Recognition of a flavin reductase-like protein by a helical minibinder

A protein face built largely of β-strands poses a mixed chemical problem. Its nonpolar side chains invite burial, but the polar groups among them need new partners once water is displaced. The target here, a flavin reductase-like domain-containing protein from Alphaproteobacteria, presents such a face to a 63-residue, three-helix binder. All structures and binding outcomes described are computed, not measured.

Target sequence: MTRTTPRTTPATATQTKTEAGSEDLRHMFREAMASLAATACLVTAREGDRRLGRTVTATFSLNVNPPRILVSVAATSALAAMVQRKGAFSFAMLAEDQATVADAFAGKTAAERRFEHGDWAQWSSGHPRLLGAVASMDCVVAGEIELEGHILFVGAPHQMALDAGRPPLVWHHRRYNSVQPL

Starting binder sequence: MSEARRRATLRRLVAFLKRVLPNTGSMSPEEYDRKIDRLAEAILDAVVDGNFPAVAAEFIRNN

Predicted structure:
Amino acid sequence: MTRTTPRTTPATATQTKTEAGSEDLRHMFREAMASLAATACLVTAREGDRRLGRTVTATFSLNVNPPRILVSVAATSALAAMVQRKGAFSFAMLAEDQATVADAFAGKTAAERRFEHGDWAQWSSGHPRLLGAVASMDCVVAGEIELEGHILFVGAPHQMALDAGRPPLVWHHRRYNSVQPL
Amino acid sequence: MSEARRRATLRRLVAFLKRVLPNTGSMSPEEYDRKIDRLAEAILDAVVDGNFPAVAAEFIRNN
């Protein structure tokens, strides 16, 4: 009669040590991306008496000379269609005290009431200009490309306002934050 | 996104970026091509496969 001793394997301490299945990987990716801080920004436009806008964090500084900014807008949105028709848009980088504006334009407020939040003027183009932003730009569209359900607009600013020293509104961990120097 | 679709999308994005960011003449053609390629990769990763699409969708749904 033979007796076998079971092999003992040391317990593995790591809870998330392997690539998960498709659904688990998507969940982990979403959580990781919540840690990526981004300044809350606005893309707005006007056509006649109608103003549209959307809070975005998908922006790039493409070039300084000449100045070019890239913004991403959902391809099926009314805003994207208006920007295409106008060949222009307004851009604002929100200040830390403009979270209610960010929320309204992210969808917490009905589209027709969003401009009730914040203090608004117009650029010479007629496009909306948010007062009190860290930076704002009136842009002509220099080009556009549709990628995977988004339209990427390249803006060429021809007017700007800068309020240096105003701290930006930052989206991080699904919350609004300010920044502090280290 | 499949590798073939990604490669095709990058080609479209590179061509687009060259139109909106022409070489000013202050850099070599090779340096310019590398800059454009890196920018295209960064934009594609951020907008269609990376943080921008996922964060934007989550931001809209949760606000």

Initially, the binder's first helix lies along target residues Gly143 to Glu148. Its second reaches the target's Phe60, Leu62 and Leu152, and its third meets Met33, Ala58 and Phe60, among others. Each mutant is made from, and compared with, the incumbent, the best design so far. Edits always refer to binder residues.

1. The Gly50Ile mutant is predicted to bind the target worse. Gly50, in the loop between the second and third helices, only grazes target Phe29. The mutant cannot be placed reliably, so contacts offer no explanation, though a β-branched residue may hinder a turn that glycine permits.

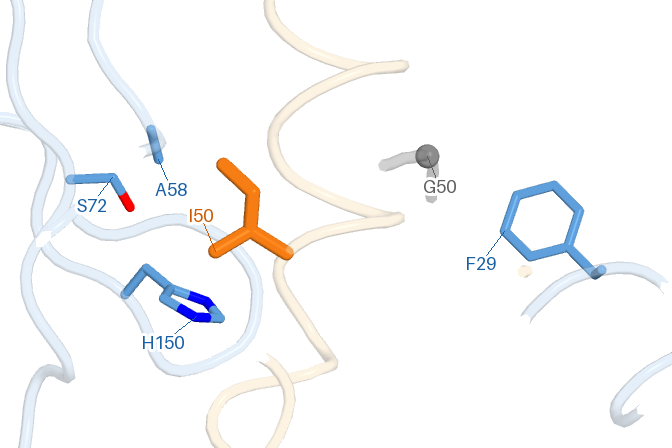
Gly50Ile, overlaid on the earlier pose near target Phe29, Ala58, Ser72 and His150, with the old residue gray, the new orange and the target's blue. In every panel, a dashed line is a polar contact in that particular model; only those that persist from model to model count as bonds in the text.

2. The Leu21Lys/Phe52Trp mutant is judged far better in predicted binding and becomes the incumbent. In the loop after the first helix, Leu21 lay against target Leu62, Asn63 and Arg68; lysine still rests on Leu62 and hydrogen-bonds to its backbone and to target Asn63. In the third helix, Trp52 keeps phenylalanine's contacts with target Ala58 and Phe60, leaves Thr57, and reaches Leu70, Ser72 and Leu152. Added hydrogen bonds and a broader ring could both help, but the binder also shifts, and credit cannot be divided.

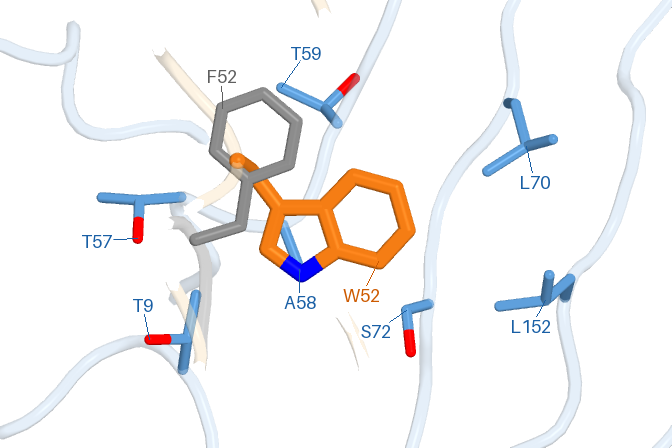
Phe52Trp, with the old binder overlaid on the new pose, among target residues including Ala58, Leu70, Ser72 and Leu152.

3. The Trp52Val mutant is modelled as a weaker binder than the incumbent. The indole's broad packing gives way to a backbone hydrogen bond with target Trp171. The binder moves, bringing its Ile43 and Ala46 onto target Phe60 but parting from target Ile145 at Leu13 and Met33 at Asn51. Valine is probably too small to cover this patch.

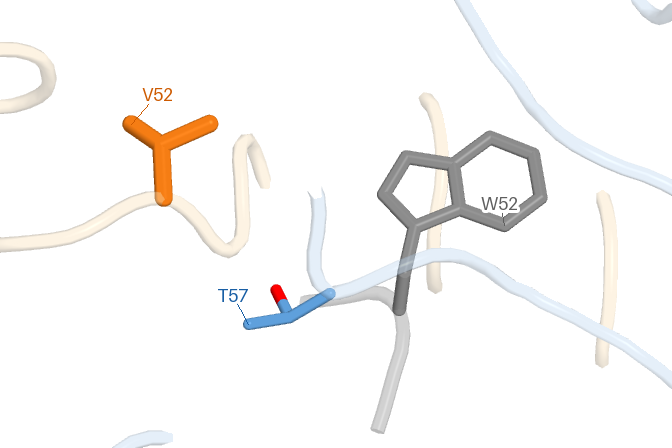
Trp52Val near target Thr57, with the old binder overlaid on the new pose.

4. The Leu17Glu/Asn51Asp mutant is expected to bind far worse. Leu17 of the first helix brushed target Leu62, and loop residue Asn51 rested on target Met33. No dependable arrangement emerges for the mutant. Either carboxylate might be costly to strip of water beside these nonpolar partners.

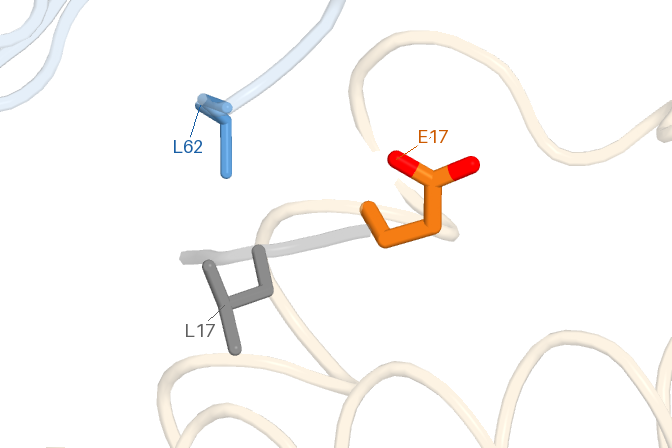
Leu17Glu, overlaid on the earlier pose beside target Leu62.

5. The Val20Trp/Pro53Ile mutant, set against the incumbent, has far worse computed binding. Val20 in the first helix fitted against target Leu62 and Val154, while Pro53 in the third met target Ala38. The mutant's placement is uncertain. Tryptophan may overfill the valine's space, or removing proline may alter the start of the helix.

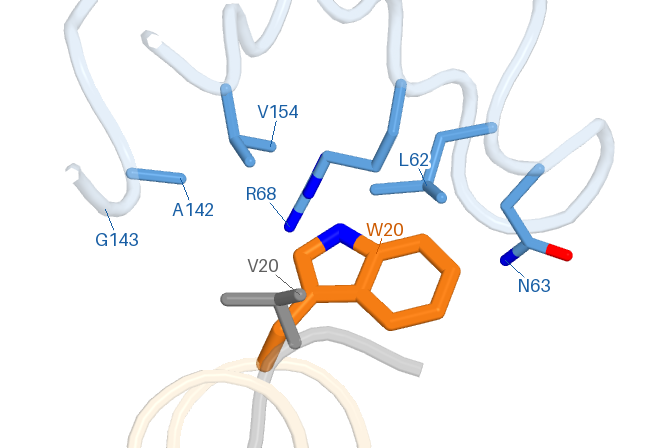
Val20Trp among target residues including Leu62, Ala142 and Val154.

6. The Phe16Ser/Asn51Met mutant is predicted to be a far weaker binder. From the first helix, Phe16 covered target Gly143, Glu144, Ile145 and Val154. A glycine in a strand leaves room for a ring to lie flat, and serine could hardly fill that space. However, no trustworthy complex results, and changing binder Asn51 beside target Met33 may share the blame.

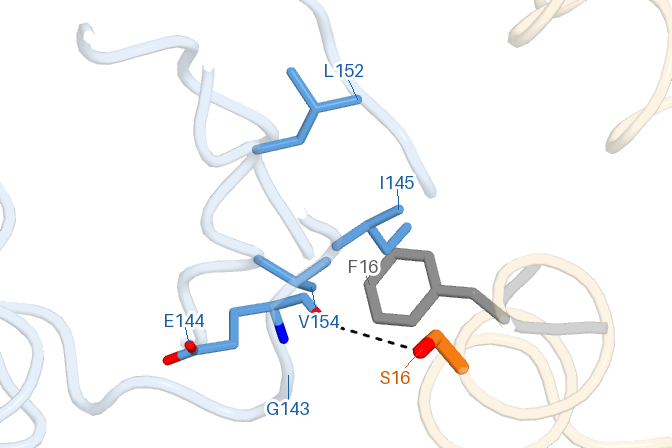
Phe16Ser with target Gly143, Glu144, Ile145, Leu152 and Val154.

7. The Phe59Leu mutant binds worse in the model. Phe59, in the third helix, has no persistent target contact in the incumbent, whereas leucine meets target Phe60. Yet the binder shifts, separating its Leu39 from target Phe60 and its Asn51 from target Met33. These losses apparently outweigh the local gain.

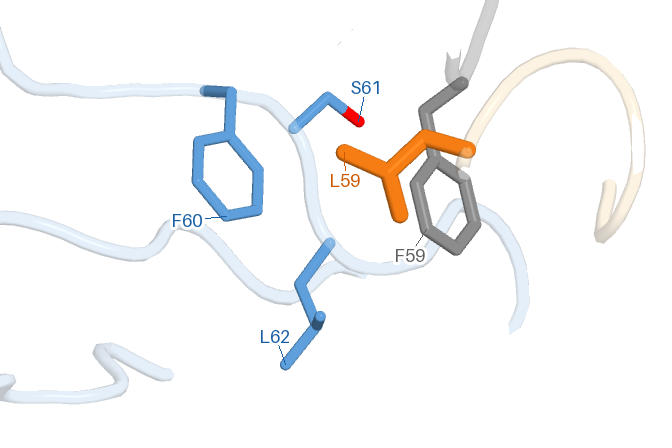
Phe59Leu with target Phe60, Ser61 and Leu62.

8. The Lys21Tyr/Trp52Ile mutant is judged far worse in predicted binding and finds no well-defined position. It replaces both the amine that bonded to target Leu62 and Asn63 and the ring that spanned target Phe60 and Leu152. A penalty for isoleucine would agree with the valine result, but tyrosine's share is unknown.

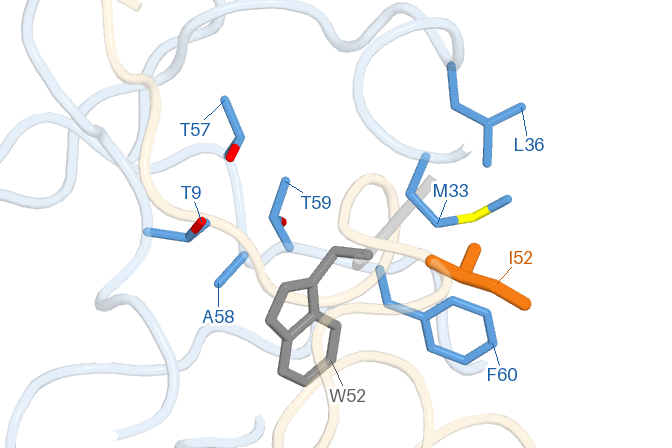
Trp52Ile, overlaid on the earlier pose near target residues including Met33, Leu36, Ala58 and Phe60.

9. The Thr9Glu/Lys21Leu mutant is computed to be a weaker binder. Thr9, in the first helix, skimmed target Leu147 and Glu148; glutamate settles on Leu147 but brings like charge close to Glu148. Leu21 again lies against target Leu62, Asn63 and Arg68, without lysine's hydrogen bonds. Repulsion, lost bonds or both seem to outweigh gains elsewhere, including a backbone hydrogen bond from binder Val20 to target Arg68.

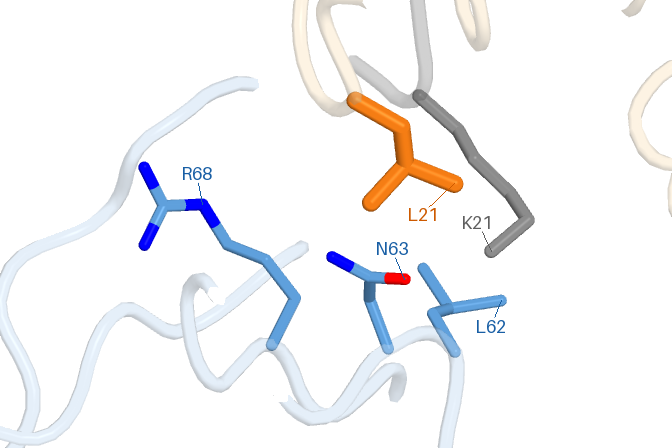
Lys21Leu with target Leu62, Asn63 and Arg68.

10. The Thr9Asn mutant is predicted to bind better and becomes the incumbent. Where threonine made only glancing contact, asparagine packs against target Leu147 and hydrogen-bonds to Glu148. A neutral amide can donate to the carboxylate that glutamate would repel, which plausibly explains the gain.

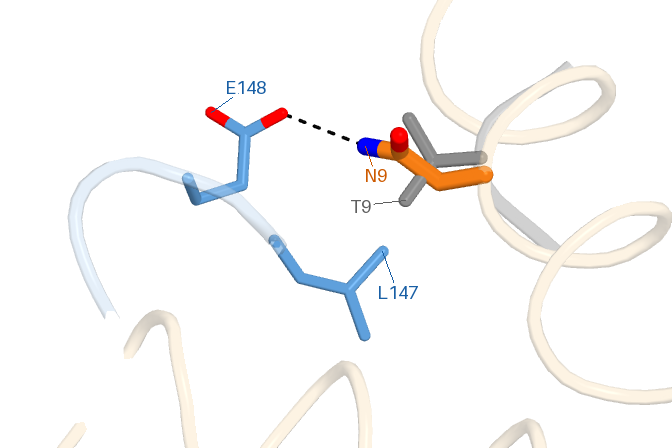
Thr9Asn with target Leu147 and Glu148.

11. The Phe16Met/Leu39Trp mutant, compared with the incumbent, has far worse modelled binding. Met16 retains target Ile145 and Val154 but leaves Gly143 and Glu144. In the second helix, Trp39 loses leucine's contact with target Phe60 and finds no steady substitute. Binder Leu17 and Phe59 reach target Leu62 as Val20 moves from it to Ala142, apparently without compensating. Either edit could be responsible.

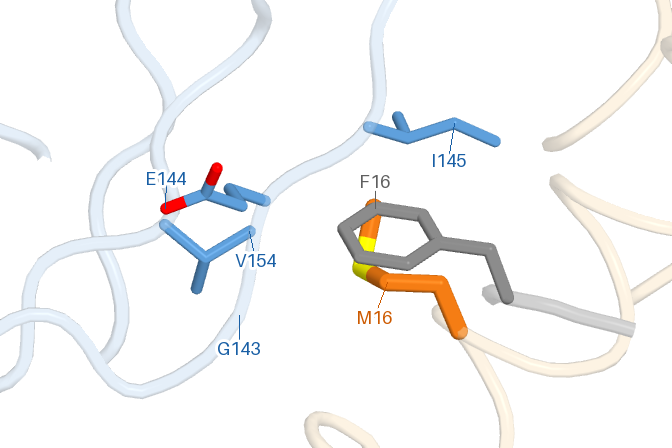
Phe16Met with target Gly143, Glu144, Ile145 and Val154.

12. The Asp49Thr/Ile60Gly mutant is expected to be a stronger binder, and both edits are carried forward. Neither Asp49, ending the second helix, nor Ile60, in the tail, held a steady target contact. Thr49 now grazes target Phe29, and Gly60 target Phe60. Such light contacts explain little, although removing a charge near an aromatic ring may help.

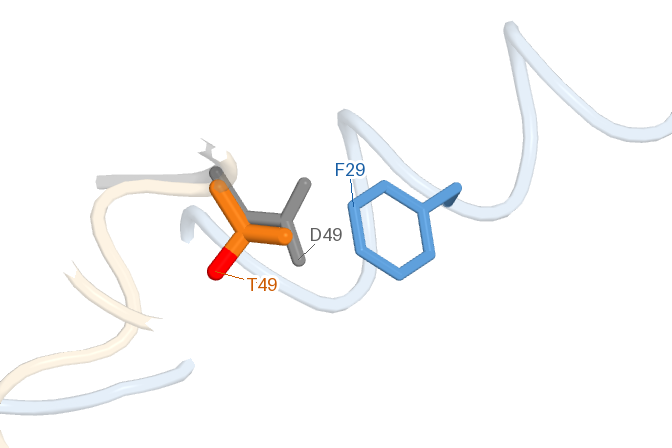
Asp49Thr beside target Phe29.

13. The Ala4Glu/Asn63Gln mutant is predicted to bind about as well, so the incumbent stays. Position 4, in the first helix, remains off the interface. The binder's terminal Asn63 hydrogen-bonded to target Ser61; glutamine adds a bond to that residue's backbone and packs against target Ser61, Asn63 and Val64. Contacts made by a potentially mobile chain end may be worth little.

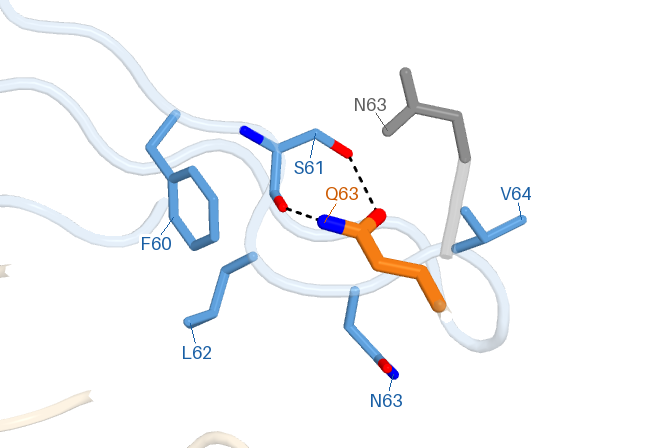
Asn63Gln near target Phe60 to Val64, with the old binder overlaid on the new pose.

14. The Arg5Phe/Gly50Glu mutant is judged far worse in computed binding. Arg5, in the first helix, formed a salt bridge with target Glu148, while phenylalanine makes no lasting contact. Position 50 has no steady partner before or after. The lost charge pair is a plausible cause, but the earlier Gly50Ile result suggests that replacing glycine may also cost something.

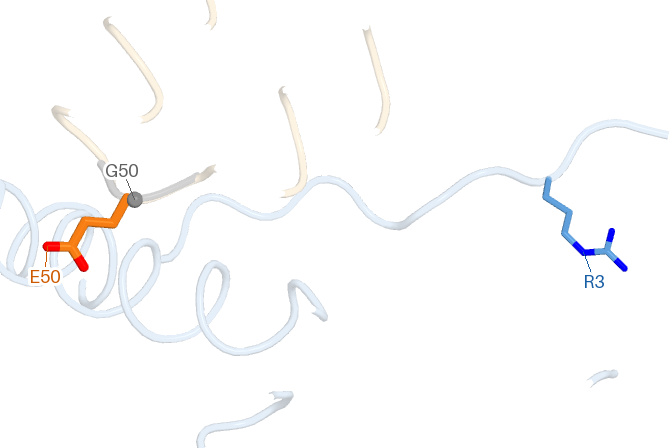
Gly50Glu with target Arg3.

15. The Asn62Ala/Asn63His mutant is essentially no different from the incumbent in predicted binding and is not retained. In the tail, Ala62 brushes target Val64 where asparagine had no steady partner, and His63 gives up the hydrogen bond to target Ser61. That bond appears dispensable.

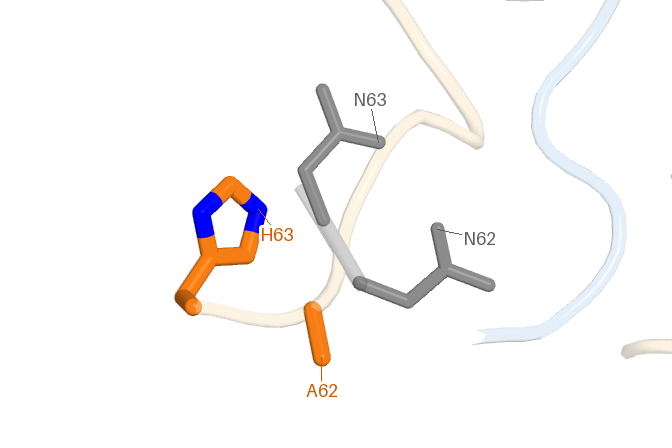
Asn62Ala/Asn63His, with the old binder overlaid on the new pose and no target residue near enough to draw.

16. The Arg19Trp/Lys21Arg mutant is expected to bind far worse. Arg19, late in the first helix, lightly touched target Ala142 to Glu144, while Lys21 bonded to target Leu62 and Asn63. No reliable complex is obtained. The indole might crowd the strand, or the broad guanidinium might fit poorly where lysine's amine sat.

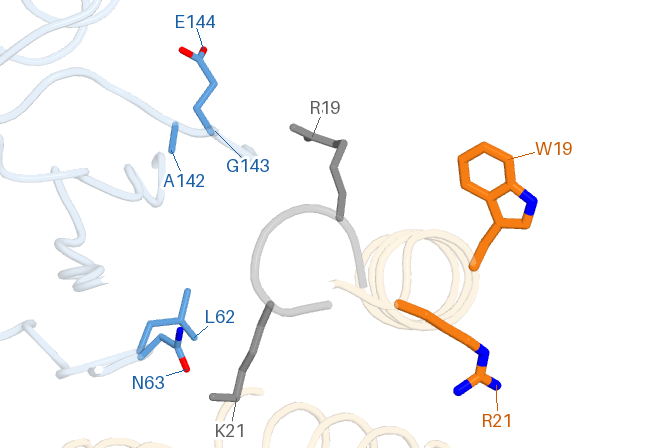
Arg19Trp/Lys21Arg, overlaid on the earlier pose near target Leu62, Asn63 and Ala142 to Glu144.

17. The Asn63Tyr mutant is judged roughly equivalent in modelled binding, leaving the incumbent in place. Tyrosine exchanges the hydrogen bond to target Ser61 for packing against Ser61 and Val64. The binder's terminus seems tolerant of quite different chemistry.

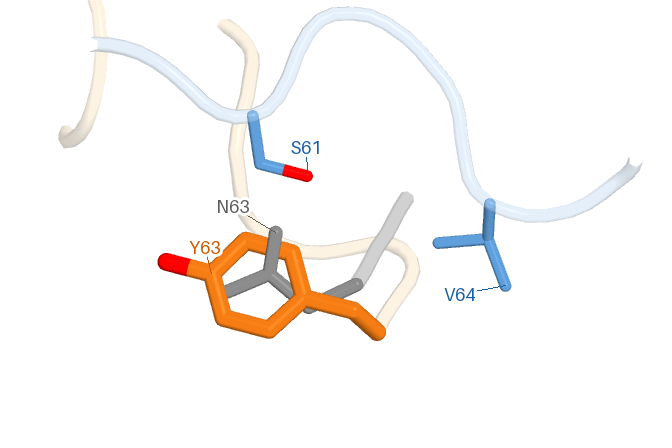
Asn63Tyr with target Ser61 and Val64.

18. The Asp37Glu/Asn63Gln mutant is predicted to be about as strong a binder as the incumbent and is not adopted. Neither acid at position 37, in the second helix, steadily engages the target. Glutamine again supplements the hydrogen bond to target Ser61 with one to its backbone, without evident benefit.

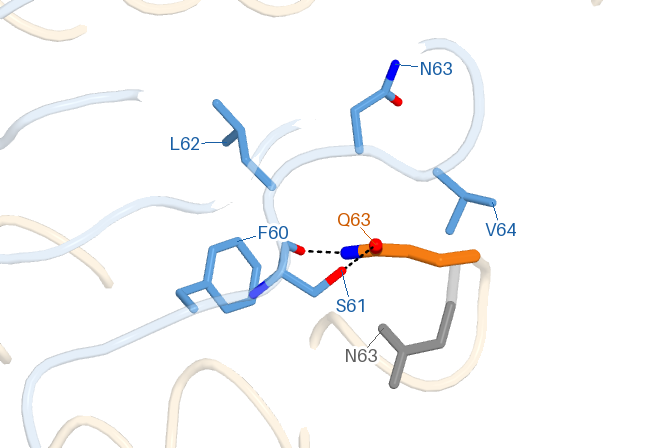
Asn63Gln with target Phe60, Ser61, Leu62, Asn63 and Val64.

The best design overall is mutant 12, which carries Thr9Asn/Leu21Lys/Asp49Thr/Phe52Trp/Ile60Gly. It is predicted to bind far better than the starting design, and its interface is modelled with confidence.

Final binder sequence: MSEARRRANLRRLVAFLKRVKPNTGSMSPEEYDRKIDRLAEAILDAVVTGNWPAVAAEFGRNN

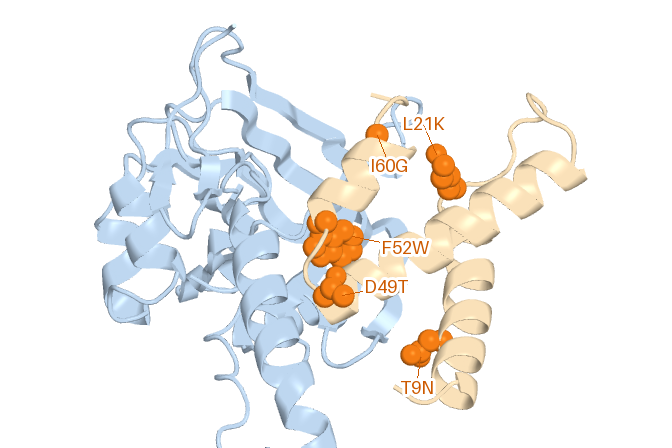
The whole final complex, with the target pale blue, the binder pale orange and side chains that differ from the start as orange spheres.

For this target, the predictions favor aromatic packing on the strands, bordered by matched polar groups. Binder position 52 is best served by a broad ring, with tryptophan covering target Ala58, Phe60, Leu70, Ser72 and Leu152. Binder Phe16 covers target Gly143 to Ile145 and Val154. In support, the binder's compact Val20 meets target Leu62 and Val154, its nonpolar Leu39, Val55 and Phe59 gather on target Phe60, and its neutral Asn51 rests on target Met33 and Leu36. At the borders, the favored design offers target Glu148 a positive charge from Arg5 and a neutral donor from Asn9, while Lys21 bonds to target Leu62 and Asn63. Single edits support the preferences at binder positions 9, 50, 52 and 59; the others rest on paired edits or contacts alone.

The predictions disfavor shrinking the binder's aromatic residues or replacing Gly50. With less certainty, they also disfavor tryptophan at positions 19, 20 and 39, and acids placed beside target Glu148 or its nonpolar patches. Extra contacts at the binder's last residue bring no clear predicted gain.